# Fitting a minibinder to the helices of a Shewanella secretion protein

A histidine sits partway along one helix of this target, its ring flanked by small alanines about a turn away on either side. The target is a type III secretion protein from Shewanella, possibly just one domain of it, and the binder is a 63-residue miniprotein with two helices joined by a loop.

Target sequence: MISQLVQIKQIKADRAEHALRKQQQILTQANGRLNRANQEAIDYRVWRKEEEEQLFSQAKESCLKLKELEQLQQHIAILHDKEASLRQEAAEIELSRDNEQDILKQRQKTVLLANKATEKFKLLKQQDDIEREYRAQYQEEMEQEDRRIMSKGELPC

Starting binder: MKKLSREEIVVLFISLLPKFFEKAEEKAAKLGSSGSSEVRKEILREARKATSSALRKLIKKAQ

Predicted complex (target, then binder):
């Protein structure tokens, strides 16, 4: 009974450990995706600022018509729209990574609790084994004492 | 009524344009707890409308 309980608790702990290791891999991949998304947004921002400076310098050197100023505005708006899209994607990826981190914390708690339960029942089994061994030894001593009594009552002839 | 040269319009518009979009990005960042992409797109759309209105005002002063 107690031996089966220890095995059941150990299987539960092993499953919790496996789930934790799987979740660690998931979080590592999520961190990688987030880092790449953040870097892409950073790289685009650097490029966008340089592109804007070039476009503004060309506009200052040129005698632009009104239509050309409207086209410049549209171009700058497109650059900012792209940057905002990349930041939105990174923010969504960060939320997904944060969710995986919360799951990791849950897996860590589950492992901790499962290991505590296993250790508790291992101690109970150890105490039960000691008690059983003591009773078995006492019964063996009683049986050997009975054999000595029977042997002493036997007459040599 | 002061009239602006084309060169003055270009300089003023170039100086205003990134300020509108930076202000819009700051506004979107303040809302960031929900992270709704539709709210962010609307904020940027309003910034685009504001830059168009500013350009029309500058053009009016050139006439």
């Amino acid at each position: 009974m107690i031996s089966q309980l220890v095995q059941i608790k150990q299987i539960k702990a092993d499953r919790a450990e496996h789930a934790l290791r799987k979740q660690q891999q998931i979080l590592t991949q999520a961190n990688g995706r987030l880092n790449r998304a953040n870097q892409e947004a950073i790289d685009y921002r650097v490029w966008r600022k340089e592109e804007e400076e070039q476009l503004f310098s060309q506009a200052k050197e040129s005698c632009l018509k009104l239509k050309e100023l409207e086209q410049l505005q549209q171009h700058i708006a497109i650059l900012h729209d792209k940057e905002a899209s990349l930041r939105q994607e990174a923010a969504e990826i960060e939320l997904s990574r944060d969710n995986e981190q919360d799951i990791l914390k849950q897996r860590q708690k589950t492992v901790l609790l499962a290991n505590k339960a296993t250790e508790k029942f291992k101690l109970l089994k150890q105490q039960d084994d000691i008690e059983r061994e003591y009773r078995a030894q006492y019964q063996e001593e009683m049986e050997q004492e009975d054999r000595r009594i029977m042997s002493k009552g036997e007459l040599p002839c | 009524m002061k009239k602006l040269s084309r060169e003055e319009i270009v300089v003023l518009f170039i100086s205003l344009l990134p300020k509108f979009f930076e202000k819009a990005e700051e506004k979107a960042a303040k809302l960031g707890s929900s992270g709704s992409s539709e709210v962010r797109k609307e904020i940027l759309r309003e910034a685009r409308k504001a830059t168009s209105s500013a350009l029309r005002k500058l053009i009016k002063k050139a006439q």

Every structure here is a computer prediction, and every change in binding is calculated from those structures, not measured. Each step makes one or more substitutions in the working design, the best binder so far, and is compared with it. At the outset, the model cannot place the binder on the target with confidence.

## The binder's helices and connecting loop

With R40S in place, the target is predicted to be engaged less well than by the starting design. A long, positive side chain on the binder's helix 2 becomes a short, neutral one. Neither version has a reliable pose, so there are no contacts to explain the drop.

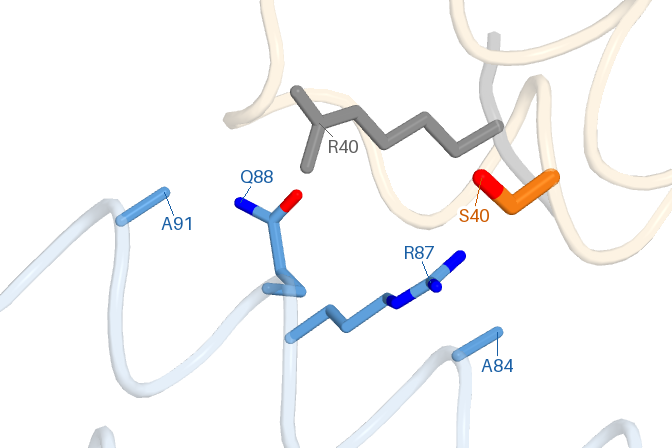
The binder's R40S near the target's Ala84, Arg87 and Gln88, with the old side chain gray, the new one orange and target residues blue. Each close-up shows one of several predicted models, with close polar atoms joined by dashes; the text counts only contacts that most of the models share.

For the G35L variant, the modelled interface binds worse. Leucine adds a hydrophobic side chain to the binder's loop and restricts a backbone that glycine leaves flexible. The binder's placement stays uncertain, so the cause is unclear.

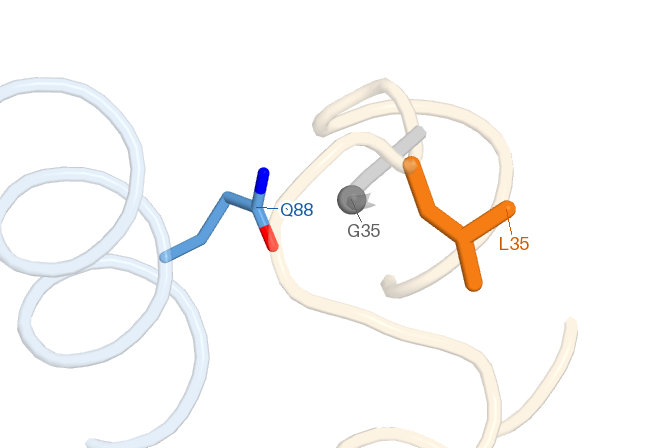
G35L with the target's Gln88.

The R40H variant's computed binding is weaker than that of the working design. Histidine keeps some of arginine's capacity for hydrogen bonding, with less reach and usually no charge. Again, no dependable pose emerges.

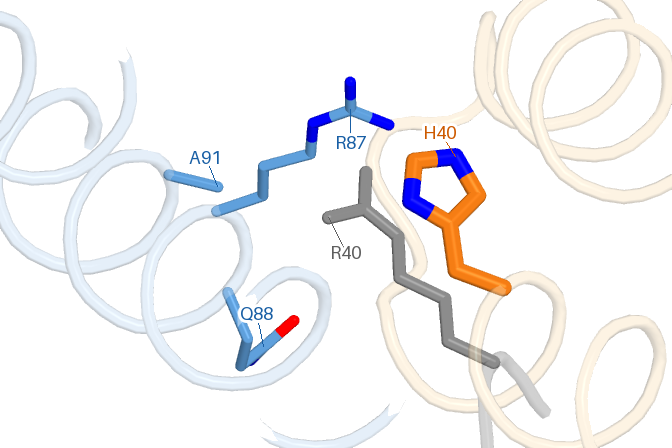
R40H with the target's Arg87, Gln88 and Ala91.

The I14N variant is expected to bind less tightly. It puts a polar amide in place of a hydrocarbon side chain on the binder's helix 1, which could cost hydrophobic surface or helix stability, though no trustworthy contacts are available to say. The starting sequence remains the working design.

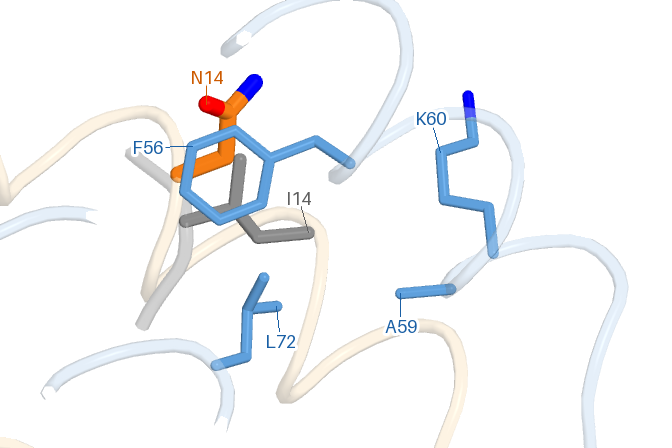
I14N with the target's Phe56, Ala59, Lys60 and Leu72.

Following E26Q, S33K and L44M together, predicted binding is greatly enhanced. The binder now has a defined pose. Its Lys33, in the loop, lies against the target's Glu94 and Leu95 and forms salt bridges with Glu94 and Asp98. Its Met44, on helix 2, rests on the target's His80 and Ala84, where a flexible hydrophobic chain can fit between a ring and a methyl group. Gln26, on the binder's helix 1, makes no lasting contact. The three arrive together, so none can take the credit alone, and all enter the working design.

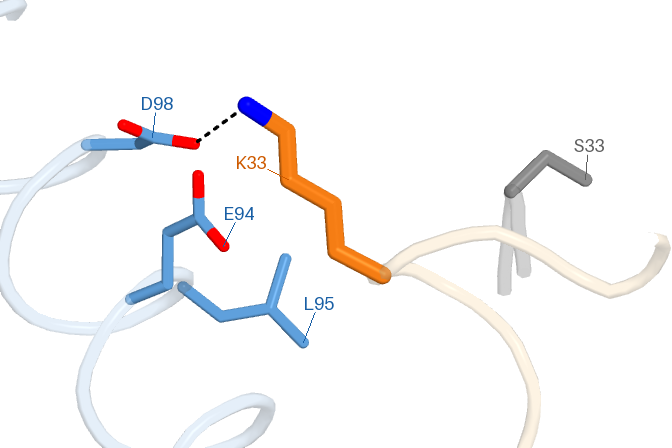
S33K with the target's Glu94, Leu95 and Asp98, the old binder laid onto the new pose.

## Around the target's His80

With I9R, F21M and S37Y in place, the model has the target engaged far less well. In the working design, the binder's Ile9 grazes the target's Leu69, Phe21 leans on Ala77 and His80, and Ser37 meets Gln88. The variant adds a charge and removes a ring on helix 1, adds bulk to helix 2, and no longer docks convincingly. Any of the three could be responsible.

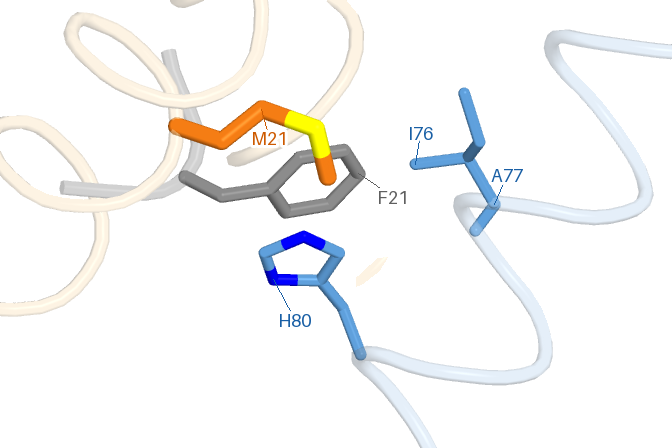
F21M with the target's Ile76, Ala77 and His80.

For the F21Y variant, the interface is predicted to bind better. Tyrosine keeps the ring against the target's Ala77 and His80 and also reaches Ile76. No hydrogen bond appears for its hydroxyl, so the gain plausibly comes from a fuller fit of the ring. Tyr21 joins the working design.

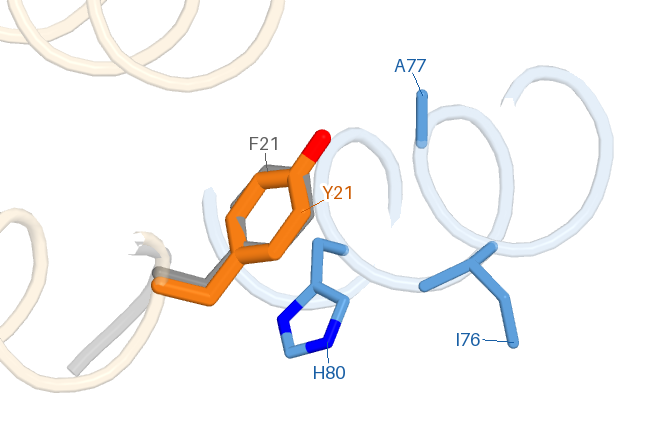
F21Y with the target's Ile76, Ala77 and His80.

## Hydrogen bonds to the target's Gln73

Computed binding for the T51N variant is weaker than that of the working design. Thr51, on the binder's helix 2, hydrogen bonds to the target's Gln73, while Asn51 does so through its backbone. The small hydroxyl side chain may simply be better placed for this glutamine than a longer amide.

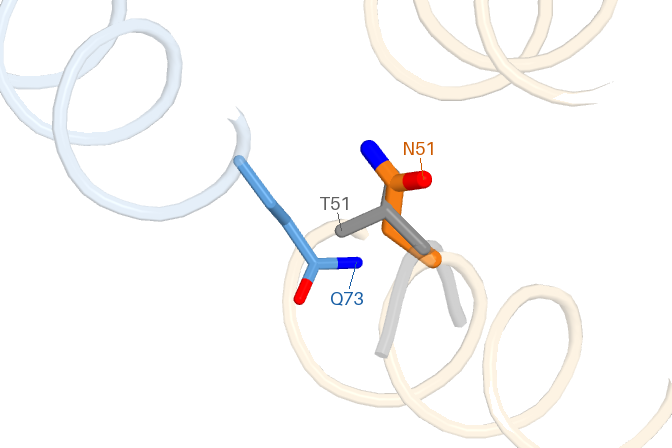
T51N with the target's Gln73.

The S52T variant is expected to bind about as tightly as the working design. Serine and threonine both carry a hydroxyl, and both hydrogen bond to the target's Gln73 from this position. Elsewhere, the binder's Val10 loses touch with the target's Leu69. The extra methyl group brings no net benefit, and Ser52 stays.

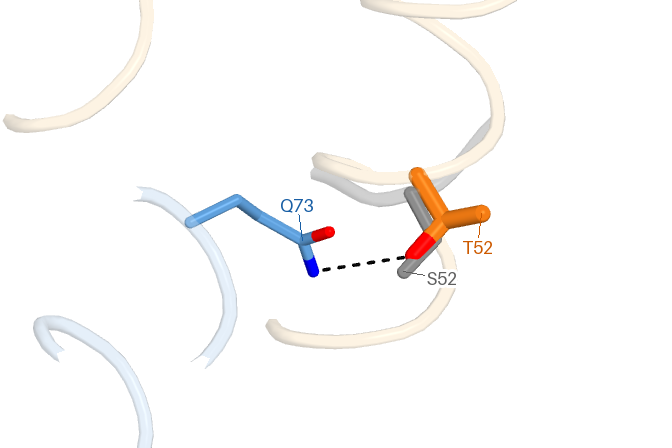
S52T with the target's Gln73.

## The two ends of the interface

Following R6K, predicted binding is sharply reduced. Arg6, near the start of the binder's helix 1, lies against Cys63 in a target loop, whereas lysine finds no steady partner and the pose shifts. The binder's Val10 leaves the target's Ala59, Phe13 leaves Gln73 and Leu17 leaves Phe56. In exchange, Ile14 meets the target's Leu69 and Leu72, and Leu17 meets Gln73. Since the charge is unchanged, the shape or hydrogen-bonding ability of the side chain probably helps seat this helix.

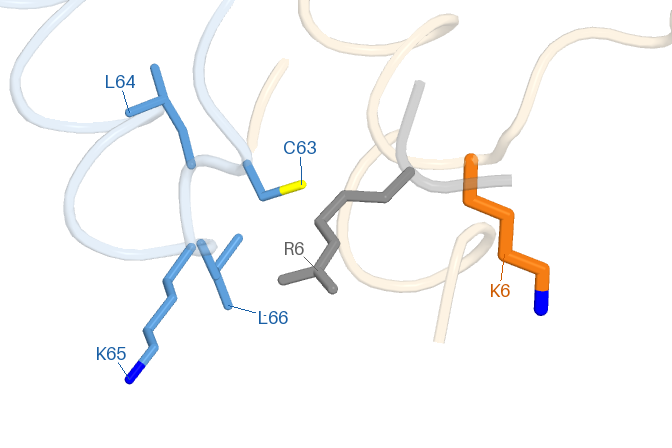
R6K with the target's Cys63, Leu64, Lys65 and Leu66.

With G35L in place, this time in the current working design, the target is predicted to be engaged better. Glycine has no steady contact, and leucine only brushes the target's Gln88. The larger changes are nearby: the binder's Arg40 gains the target's Ala84 and Arg87, while Tyr21 gives up Ala77 and Lys33 gives up Glu94, salt bridge included. Leucine may act indirectly, by shaping the loop that leads into helix 2. It is carried forward, although it hurt the starting sequence, which shows how much a substitution depends on its background.

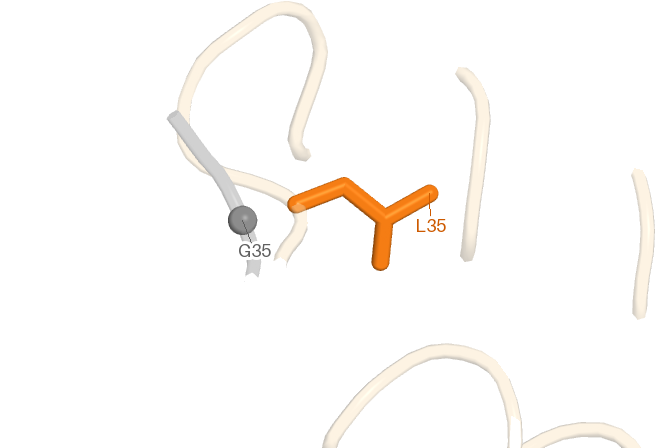
G35L, with no target residue close enough to be drawn.

For the variant with R40K, R48Y and I59G, the modelled interface binds far worse. All three lie on the binder's helix 2. Beforehand, Arg40 spans the target's Ala84, Arg87 and Gln88 and hydrogen bonds to Gln88, Arg48 covers Ala77 and forms a salt bridge with Asp81, and Ile59 nestles against Leu66. Afterward the pose is unreliable, and this step cannot apportion the damage.

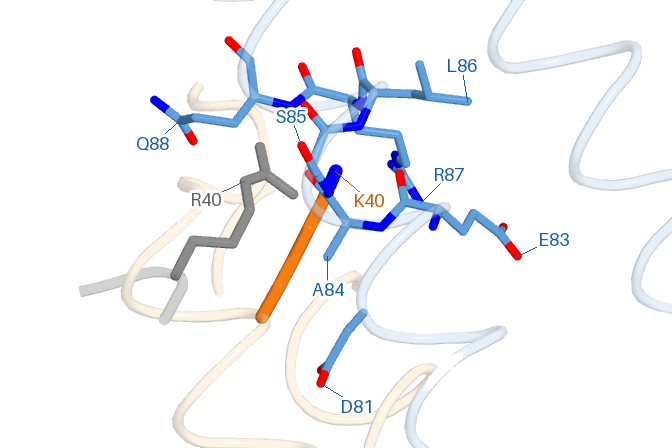
R40K with the target's Asp81, Ala84, Arg87 and Gln88, the variant laid onto the earlier design's pose.

The variant combining R6K, I14L and L55Y has much weaker computed binding than the working design. It disturbs the binder's Arg6 at the target's Cys63, Ile14 at Phe56 and Lys60, and Leu55 at Leu69 and Glu70, and the model can no longer settle on a placement. R6K was already costly alone, so this says little about the other two.

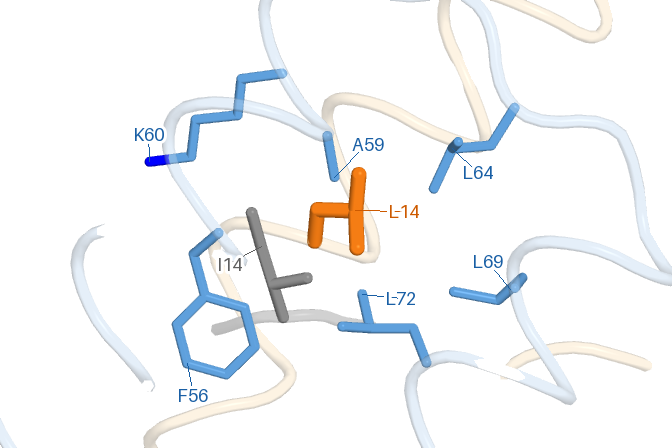
I14L with the target's Phe56, Lys60 and Leu69.

The variant with R6Q, R40I and I59Y is expected to bind about as tightly as the working design. The binder's Gln6 keeps the target's Cys63 and hydrogen bonds to the backbone of Leu64. Tyr59 keeps the target's Leu66, hydrogen bonds to its backbone and reaches Leu69. Ile40 retains only Ala84, giving up Arg87 and Gln88. Elsewhere, the binder's Val10, Tyr21 and Thr51 gain packing with the target's Cys63, Ala77 and Gln73 respectively, while Ser37 loses Gln88.

Gains at the target's loop may offset losses around Gln88. In this combination at least, neither position 6 nor position 40 needs a positive charge. The working design is unchanged.

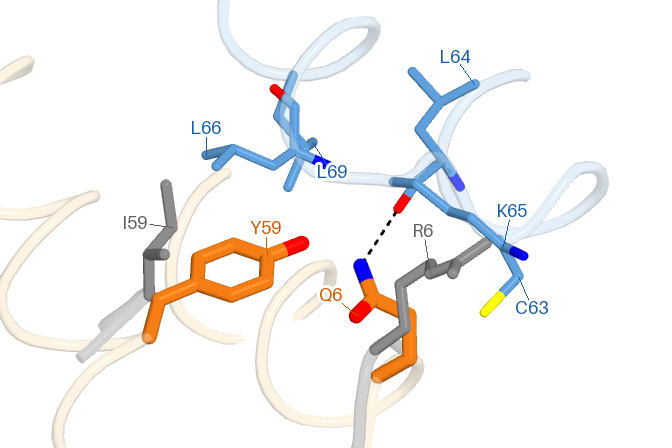
R6Q and I59Y with the target's Cys63, Leu64, Leu66 and Leu69.

Following R40K alone, predicted binding falls steeply. Lysine only skims the target's Gln88, losing arginine's hydrogen bond there and its packing with Ala84 and Arg87. The binder's Lys33 regains its salt bridge to the target's Glu94, but that does not compensate. Arginine's broad, flat tip seems to supply a fit that charge alone cannot. Even the isoleucine of the previous step held on to Ala84.

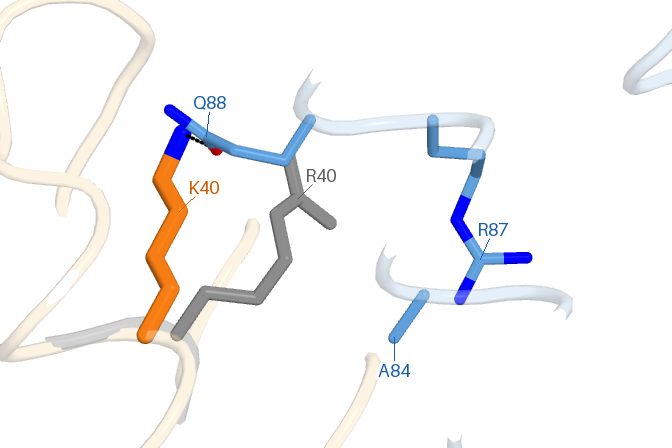
R40K with the target's Ala84, Arg87 and Gln88.

## The central helix face and the acidic edge

With F13L in place, the model has the target engaged much less well. Phe13, on the binder's helix 1, lies against the target's Gln73, and with leucine there the pose becomes uncertain. A flat ring probably covers that glutamine in a way a smaller, branched side chain cannot, though it may also support the binder's own fold.

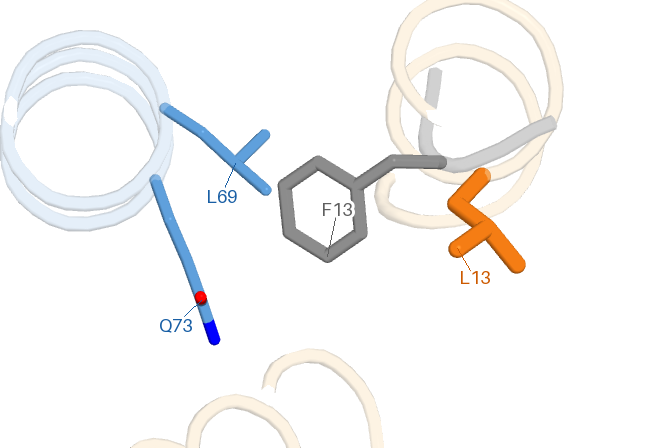
F13L with the target's Leu69 and Gln73.

For the R48Y variant, the interface is predicted to bind far worse. The binder's Arg48 crosses the target's Ala77 and pairs with Asp81, while tyrosine sits against Gln73 and Gln74 instead. The binder's Arg40 also loses the target's Arg87. The new packing apparently cannot replace the salt bridge and the contacts lost with it.

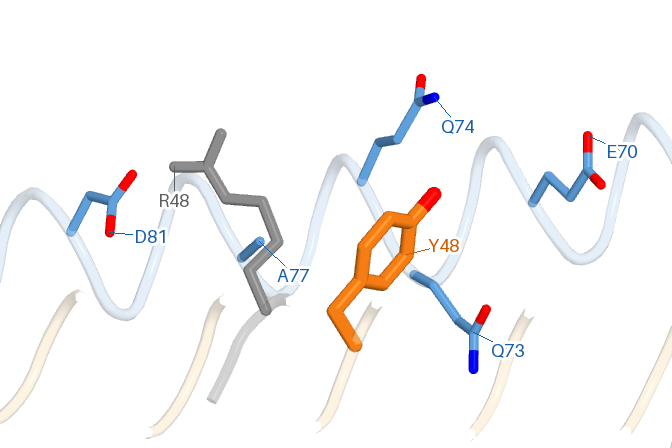
R48Y with the target's Gln73, Gln74, Ala77 and Asp81.

Computed binding for the K33V variant is much weaker than that of the working design. Lys33 reaches from the binder's loop to form a salt bridge with the target's Asp98. Valine is short and uncharged, and the variant has no clear pose. This single substitution suggests that the lysine helps anchor the binder at an acidic patch.

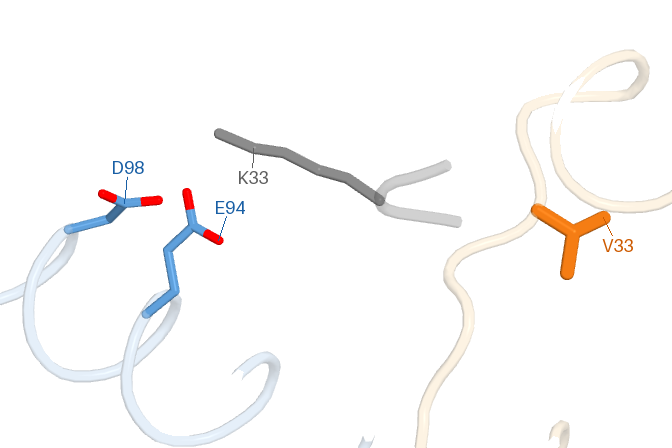
K33V with the target's Glu94 and Asp98, the variant laid onto the earlier design's pose.

## The assembled interface

The best design carries F21Y, E26Q, S33K, G35L and L44M. It is predicted to bind far better than the starting sequence, and its modelled interface is a confident one.

Final binder: MKKLSREEIVVLFISLLPKFYEKAEQKAAKLGKSLSSEVRKEIMREARKATSSALRKLIKKAQ

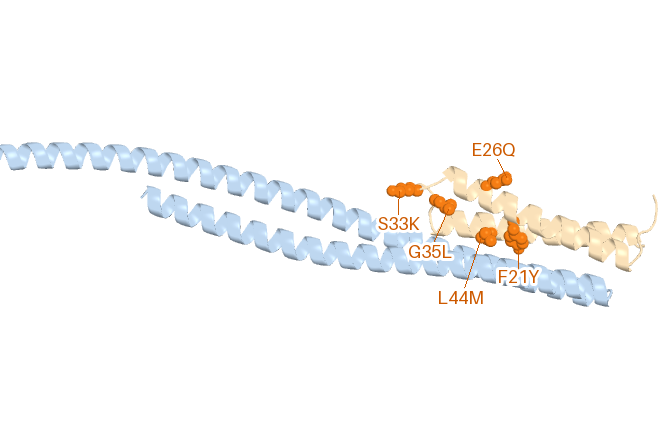
The whole final complex, with the target pale blue, the binder pale orange and the side chains that differ from the start as orange spheres.

## What this target wants

Around the target's Phe56, Ala59, Leu66 and Leu69, the predictions favor a largely hydrophobic surface, supplied by the binder's Val10, Ile14, Pro18, Leu55 and Ile59. Beside the target's Cys63, they favor arginine at binder position 6, with glutamine tolerated in one combination.

In the middle, the target's Gln73 is best served by a ring at binder position 13 and small hydroxyl side chains at 51 and 52. The binder's Leu17 covers the target's Ile76, and Tyr21 and Met44 meet His80, with tyrosine preferred over phenylalanine.

Further along, the predictions favor the binder's Arg48 for the target's Asp81, Arg40 across Ala84, Arg87 and Gln88, and Lys33 for Asp98, with leucine at loop position 35 in this background. The binder's Glu25 also pairs with the target's Arg45 and Arg48, although it sits near the like-charged Glu83 and was never varied.

The predictions argue against replacing arginine with lysine at binder position 6 or 40, trading the ring at 13 for leucine, putting asparagine at 51, or removing the positive side chains at 33 and 48. They favor charge where an acidic partner is within reach, and side-chain shape even where a swap looks conservative.